# Recognition of a Bacterial Polyhydroxyalkanoic Acid System Protein by a Nanobody

An exposed β-sheet poses a mixed chemical problem: nonpolar atoms lie beside charged side chains, and a partner that covers one may strip water from the other. A bacterial polyhydroxyalkanoic acid system protein presented such a site, built mostly of strands, to the three binding loops (CDRs) of a nanobody.

Target sequence: MGMMKFDIPHSLPKEEVKQRVDQLLQYWGGKYGVKADWQGEGAKIVGKVMGIQMDASFVITDKAVEGEGTDPGMLLRGQAKSYLQKKFGSVLDPSKSLDQVKSSLD

Starting nanobody: AVQLQASGGGFVQPGGSLRLSCAASGFIFDLRAMGWFRQAPGKEREFVSAISRKDGSTYYADSVKGRFTISRDNSKNTVYLQMNSLRAEDTATYYCARARGPFRDDYRSLDSYDVWGQGTQVTVSS

The predicted pose of the binder on its target:
Amino acid sequence: MGMMKFDIPHSLPKEEVKQRVDQLLQYWGGKYGVKADWQGEGAKIVGKVMGIQMDASFVITDKAVEGEGTDPGMLLRGQAKSYLQKKFGSVLDPSKSLDQVKSSLD
Amino acid sequence: AVQLQASGGGFVQPGGSLRLSCAASGFIFDLRAMGWFRQAPGKEREFVSAISRKDGSTYYADSVKGRFTISRDNSKNTVYLQMNSLRAEDTATYYCARARGPFRDDYRSLDSYDVWGQGTQVTVSS
């Protein structure tokens, strides 16, 4: 099983990106039992979503969240990329405050 | 904290060899391409070599091709530069650097790197 790449642009300071992404990781932890480990500006994620083992890792750069995760296969790859882009895009939306990010993840 | 610790420099005669090491900490090493640059007194910092994060593809400045070999050991979070057939013009401070992101960038450009080691001196003289 291969890896699929993702690259989600942002226009925020890296420290603020980390706070927002951490809210998303906490949400996934509560909803799916996903475990996340930060190491500097990068994180590794391990867990299952709907019975599928998902391993992912990413770094926060000054322009994007860049990473890769378990490729769910040709039939689901597009949906997985779209889901990740939607979730990261929402929490990285510069028009939202951190409180609005937290609220949007309910 | 993110750190790059370069070592292995020294004094060597022309034709000699040295092996540089760069130990990395504080980040996910296997997500980053790594590079070596050098700077001689009075000159700009210049590209020497780079190694990609996953497949180990290697890149070299023309002036060092065939003489220098870059490698990495992801289990030790370390990148190496084996320098053979050293010449006086190789005298410089050698810096290791970490690429900004996990995907292919222009490895030859200084702008592609966001963390730099303190450097290690290589002096090639009779």

Numbering runs sequentially along each chain and follows no antibody scheme. Every structure and binding effect described here was computed, not measured. Each design was made from, and compared with, the best so far, called the working design.

## L31N

Leu31 of the binder's CDR1 rested against target Ser57, Phe58 and Val59. Owing to L31N, the modelled complex weakened greatly. No reliable pose emerged, probably because a polar amide was a poor replacement for hydrocarbon on this patch.

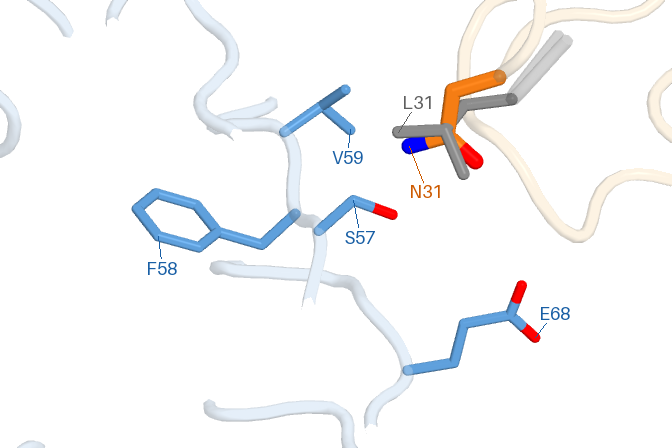
L31N, with the old side chain gray, the new one orange, and target Ser57, Phe58, Val59 and Glu68 blue. Only one of the repeated predictions is pictured each time, with dashes for its possible hydrogen bonds; a bond that most other predictions lack is treated as absent in the text.

## R53K

In CDR2, Arg53 formed a salt bridge with target Glu68. Introducing R53K lowered the predicted affinity and left the binder's placement uncertain. Since lysine kept the charge, arginine's reach or its broad hydrogen-bonding group may have mattered.

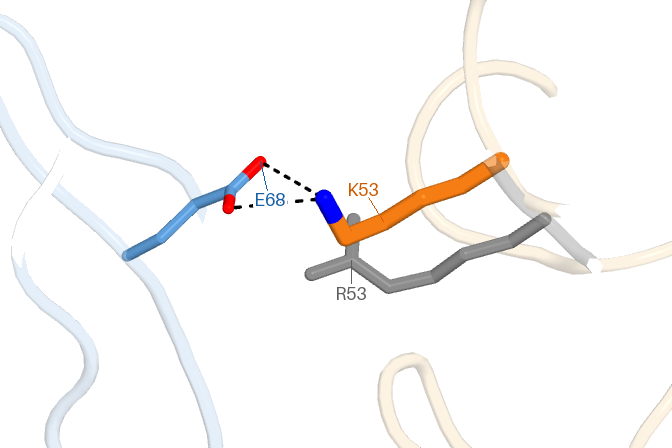
R53K beside target Glu68.

## D30E and F103V

Binder Asp30 grazed target Lys44, while Phe103 of CDR3 lay against target Lys5, Glu66 and Gly67. With D30E and F103V made, the working design remained by far the better predicted binder. The variant had no dependable pose. Loss of the aromatic ring was a plausible cause, although neither substitution was tested alone.

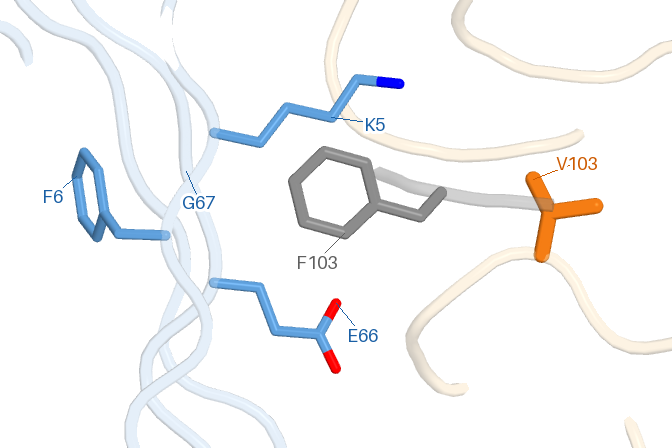
F103V with target Lys5, Phe6, Glu66 and Gly67.

## D30W and R32F

In CDR1, Asp30 lay at the edge of target Lys44, and Arg32 leaned on target Val59. Per the model, D30W with R32F probably lowered affinity sharply. No convincing complex formed. Two bulky rings may have crowded the loop, but their effects could not be separated.

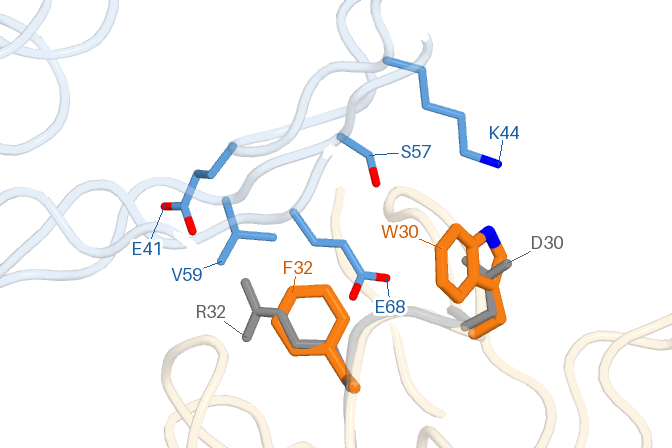
D30W and R32F laid onto the earlier pose, near target Lys44, Ser57 and Val59.

## R100N

Arg100 of CDR3 made a salt bridge with target Asp62. Owing to R100N, the computed complex strengthened, and this became the working design. Asn100 only brushed target Thr61, so the contacts did not explain the gain. An exposed ion pair may repay little of the cost of desolvating and ordering a long side chain.

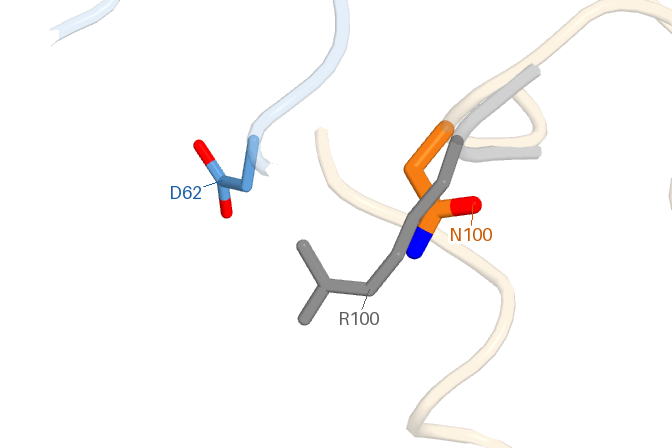
R100N beside target Asp62.

## R104S

In the new working design, Arg104 of CDR3 paired with target Glu66. Introducing R104S reduced the expected affinity. Serine made no lasting contact with the target, which suggested that this salt bridge had been useful.

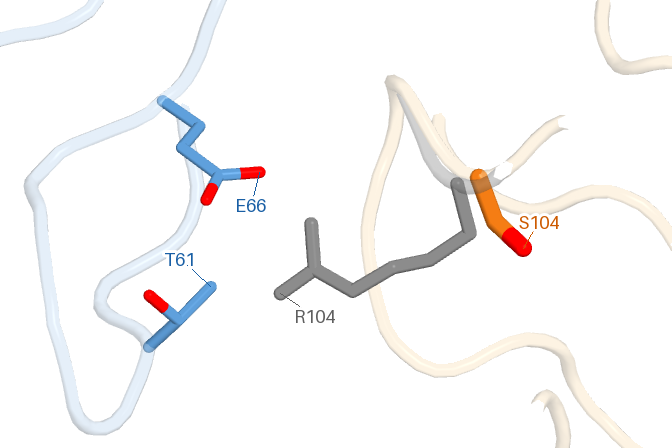
R104S with target Thr61 and Glu66.

## R53G

R53G removed the binder side chain that bridged to target Glu68. The working design was predicted to bind far better than this variant, which could not be placed with confidence. Glycine gave up the charge that lysine had retained and may also have loosened CDR2.

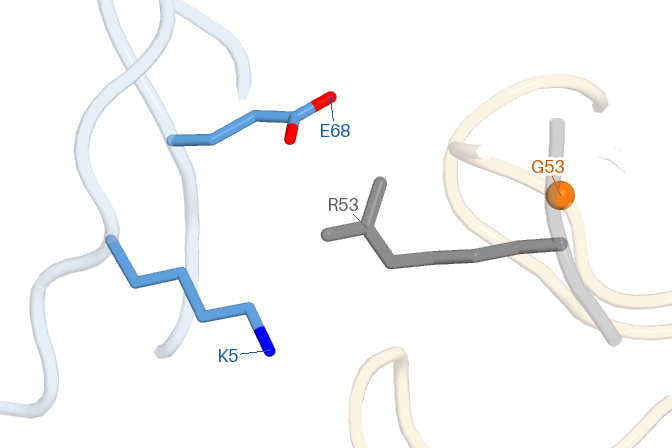
R53G with target Lys5 and Glu68.

## L31V

L31V shortened the binder side chain covering target Ser57, Phe58 and Val59. According to the model, it probably cut affinity severely, and no trustworthy pose remained. Hydrophobicity alone seemed insufficient: valine branches closer to the backbone and lacks leucine's reach.

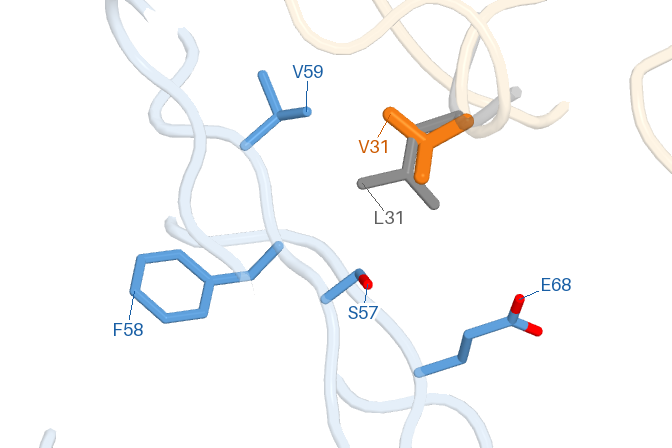
L31V laid onto the earlier pose, with target Ser57, Phe58 and Val59.

## F103Y

Binder Phe103 lay across target Lys5, Glu66 and Gly67. Owing to F103Y, the predicted complex became much weaker and lost its defined arrangement. Tyrosine adds only a hydroxyl, which perhaps found neither room nor a hydrogen-bonding partner.

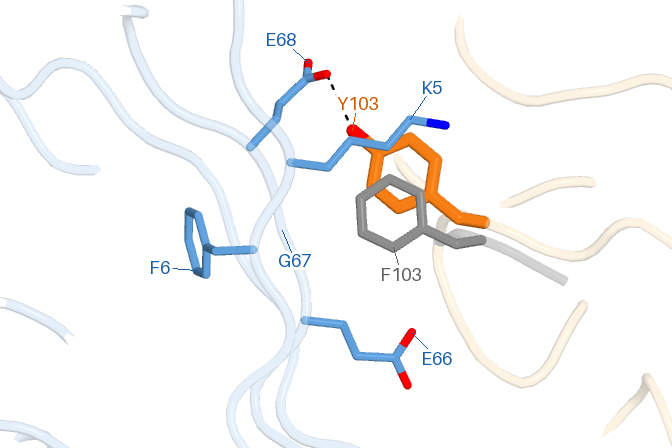
F103Y among target Lys5, Phe6, Glu66, Gly67 and Glu68.

## P102N

Pro102 of CDR3 sat against target Val59 and Glu66. Introducing P102N greatly lowered the computed affinity, leaving the binding geometry unresolved. A small polar side chain probably could not replace proline's nonpolar contact with the valine.

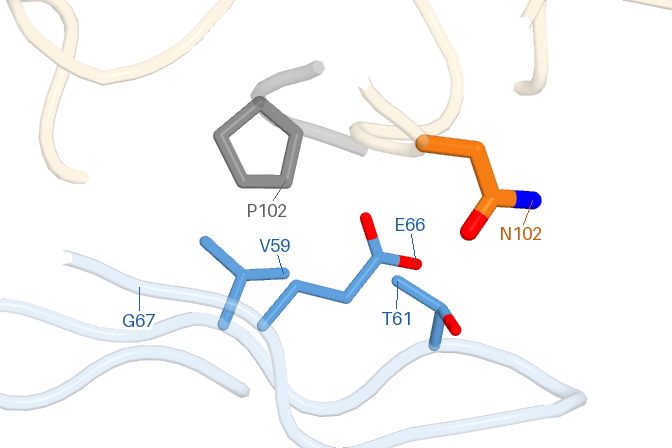
P102N laid onto the earlier pose, with target Val59, Thr61, Glu66 and Gly67.

## N100R and R104S

Binder Asn100 skimmed target Thr61, and binder Arg104 bridged to target Glu66. When N100R and R104S were combined, the working design stayed ahead in predicted binding. Arg100 made only glancing contact with target Thr61 and Asp62, and Ser104 found no stable partner. An arginine at 100 apparently could not stand in for the one at 104.

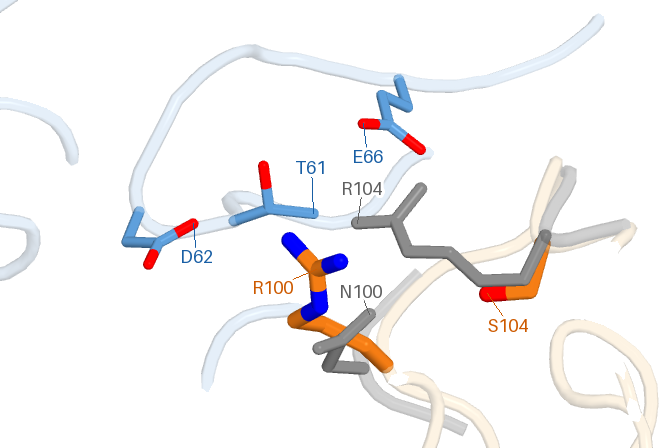
N100R and R104S with target Thr61, Asp62 and Glu66.

## R32L and P102M

Binder Arg32 and Pro102 both touched target Val59, and the proline also met target Glu66. Per the model, R32L with P102M probably raised affinity greatly, and both joined the working design.

Leu32 kept the contact with Val59. Met102 spread over target Phe58, Val59, Gly67 and Glu68 and made a backbone hydrogen bond to Glu66. Elsewhere, binder Leu31 lost contact with target Phe58, and binder Arg98 came near the like charge of target Lys14. Methionine offers a long, adaptable side chain and the backbone NH that proline lacks, while leucine removes a charge beside a nonpolar residue. Either or both could have produced the gain.

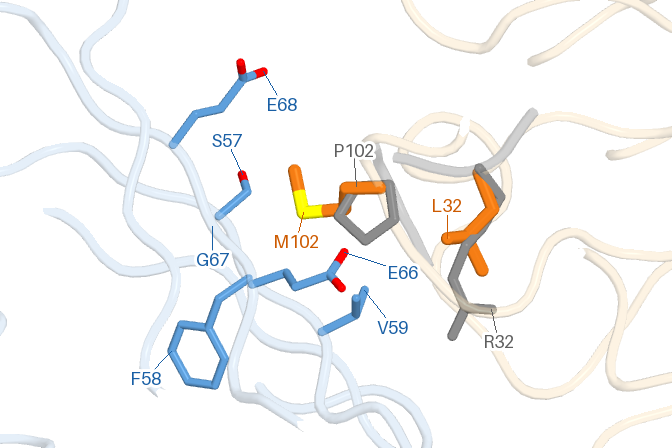
R32L and P102M with target Phe58, Val59, Glu66, Gly67 and Glu68.

## D30S and N100R

Binder Asp30 now formed a salt bridge with target Lys44, while binder Asn100 still grazed target Thr61. Owing to D30S and N100R, the modelled complex weakened. Ser30 scarcely reached Lys44, and although Arg100 paired with target Asp62, binder Arg104 lost its bridge to target Glu66. The recovered ion pair seemed a poor exchange for those surrendered.

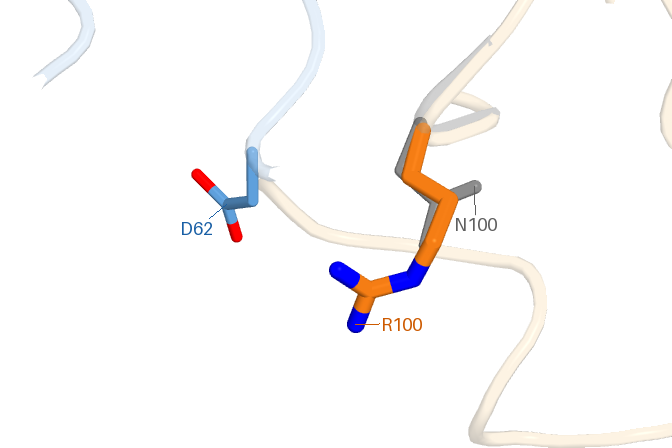
N100R beside target Asp62.

## M102R and R108Y

In CDR3, Met102 covered target Phe58, Val59, Gly67 and Glu68 and hydrogen-bonded to Glu66, whereas Arg108 had no persistent contact. Introducing M102R and R108Y lowered the predicted affinity steeply.

Arg102 kept the backbone bond but lost the packing, and Tyr108 remained unengaged. The pose shifted: binder Leu31 gained target Phe58 and Glu68, and binder Leu32 gained target Thr61. Meanwhile, binder Phe27 lost its backbone bond to target Gln39, and binder Ile28 left target Gln39 and Gly42. A charge in methionine's place was the likelier cause, though it was not tested alone.

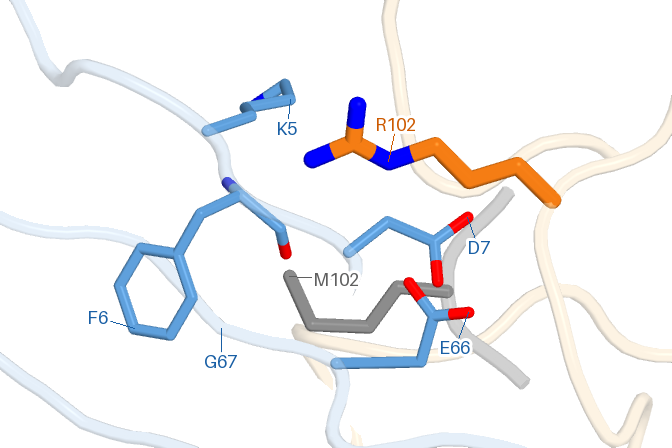
M102R, with the old binder laid onto the new pose, near target Lys5, Phe6, Asp7, Glu66 and Gly67.

## I28T and F103S

Ile28 of CDR1 nestled against target Gln39, Gly42, Ala43 and Lys44, and binder Phe103 against target Lys5, Glu66 and Gly67. With I28T and F103S in place, the variant fell far short of the working design in predicted binding. No credible pose was found, presumably because two hydrophobic contacts had become smaller and more polar at once.

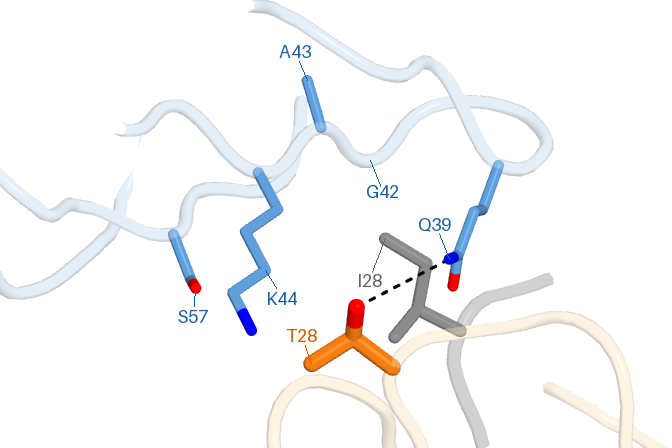
I28T with target Gln39, Gly42, Ala43 and Lys44.

## L31W

Binder Leu31 at this stage touched target Ser57 and Val59. By the model's account, L31W probably reduced affinity drastically, and the binder had no well-defined position. The indole was likely too large. Together with asparagine and valine, it suggested a site sensitive to both shape and polarity.

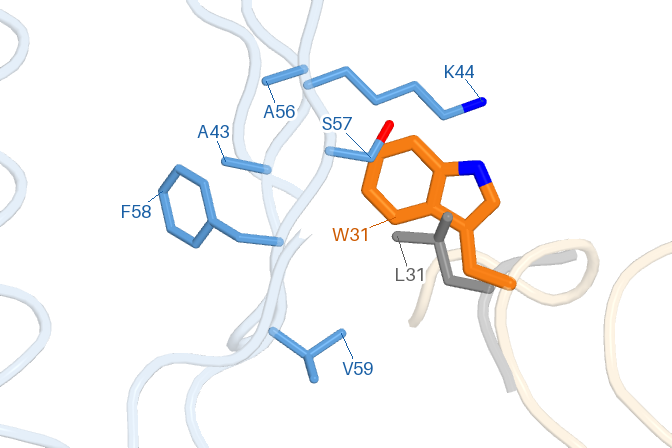
L31W laid onto the earlier pose, with target Lys44, Ser57, Phe58 and Val59.

## I28L and M102P

Binder Ile28 contacted target Gln39, Gly42, Ala43 and Lys44, while binder Met102 spanned target Phe58, Val59, Gly67 and Glu68 and bonded to Glu66. Owing to I28L and M102P, the computed complex weakened. Leu28 kept the same neighbors, but Pro102 touched only Glu66 and made no backbone hydrogen bond. This pointed to position 102, without excluding a cost from the altered branching at 28.

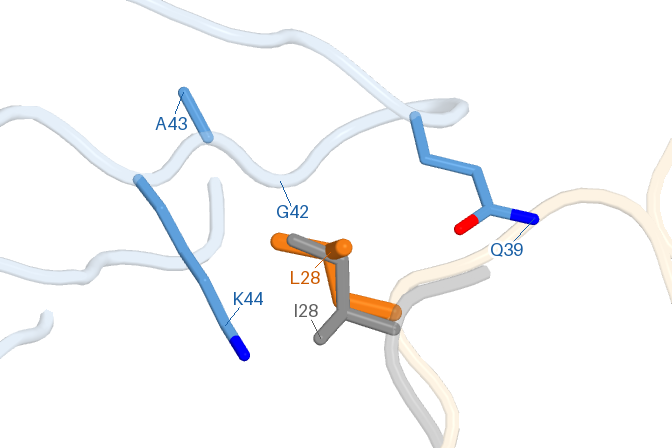
I28L with target Gln39, Gly42, Ala43 and Lys44.

## R32L, R100N and P102M together

The best design carried these three substitutions. It had a confidently modelled interface and was predicted to bind far better than the starting nanobody.

Final sequence: AVQLQASGGGFVQPGGSLRLSCAASGFIFDLLAMGWFRQAPGKEREFVSAISRKDGSTYYADSVKGRFTISRDNSKNTVYLQMNSLRAEDTATYYCARANGMFRDDYRSLDSYDVWGQGTQVTVSS

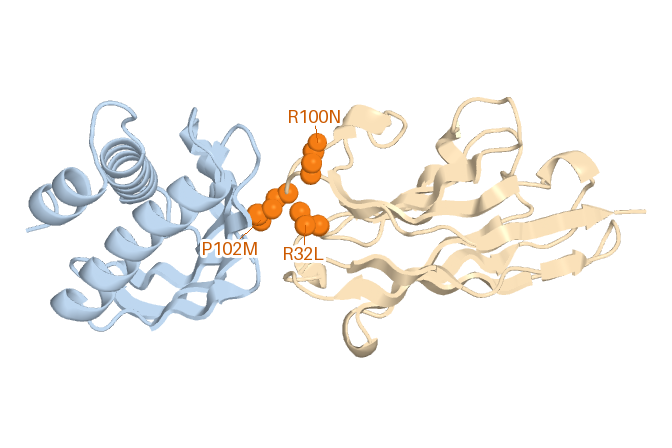
The final complex, with the target pale blue, the binder pale orange and the side chains changed by R32L, R100N and P102M as orange spheres.

The predictions favored closely fitted hydrophobic side chains on the target's strands. In CDR1, these were Ile28 against target Gln39 and Gly42 to Lys44, Leu31 against target Ser57 and Val59, and Leu32 beside that same valine. In CDR3, they were Met102, with its broad packing and backbone bond to target Glu66, and Phe103 against target Lys5, Glu66 and Gly67. The benefit of Leu32 and Met102 was seen only as a pair.

Around this core, the favored design placed Arg53 and Lys54 opposite target Glu68, Arg104 opposite target Glu66, Asp30 opposite target Lys44, and Asp114 opposite target Lys14. Not every available salt bridge helped, since neutral asparagine was preferred to arginine at binder position 100. The predictions argued against resizing Leu31, adding a hydroxyl to Phe103, shortening Arg53 or Arg104, and putting polar or charged side chains into the hydrophobic core.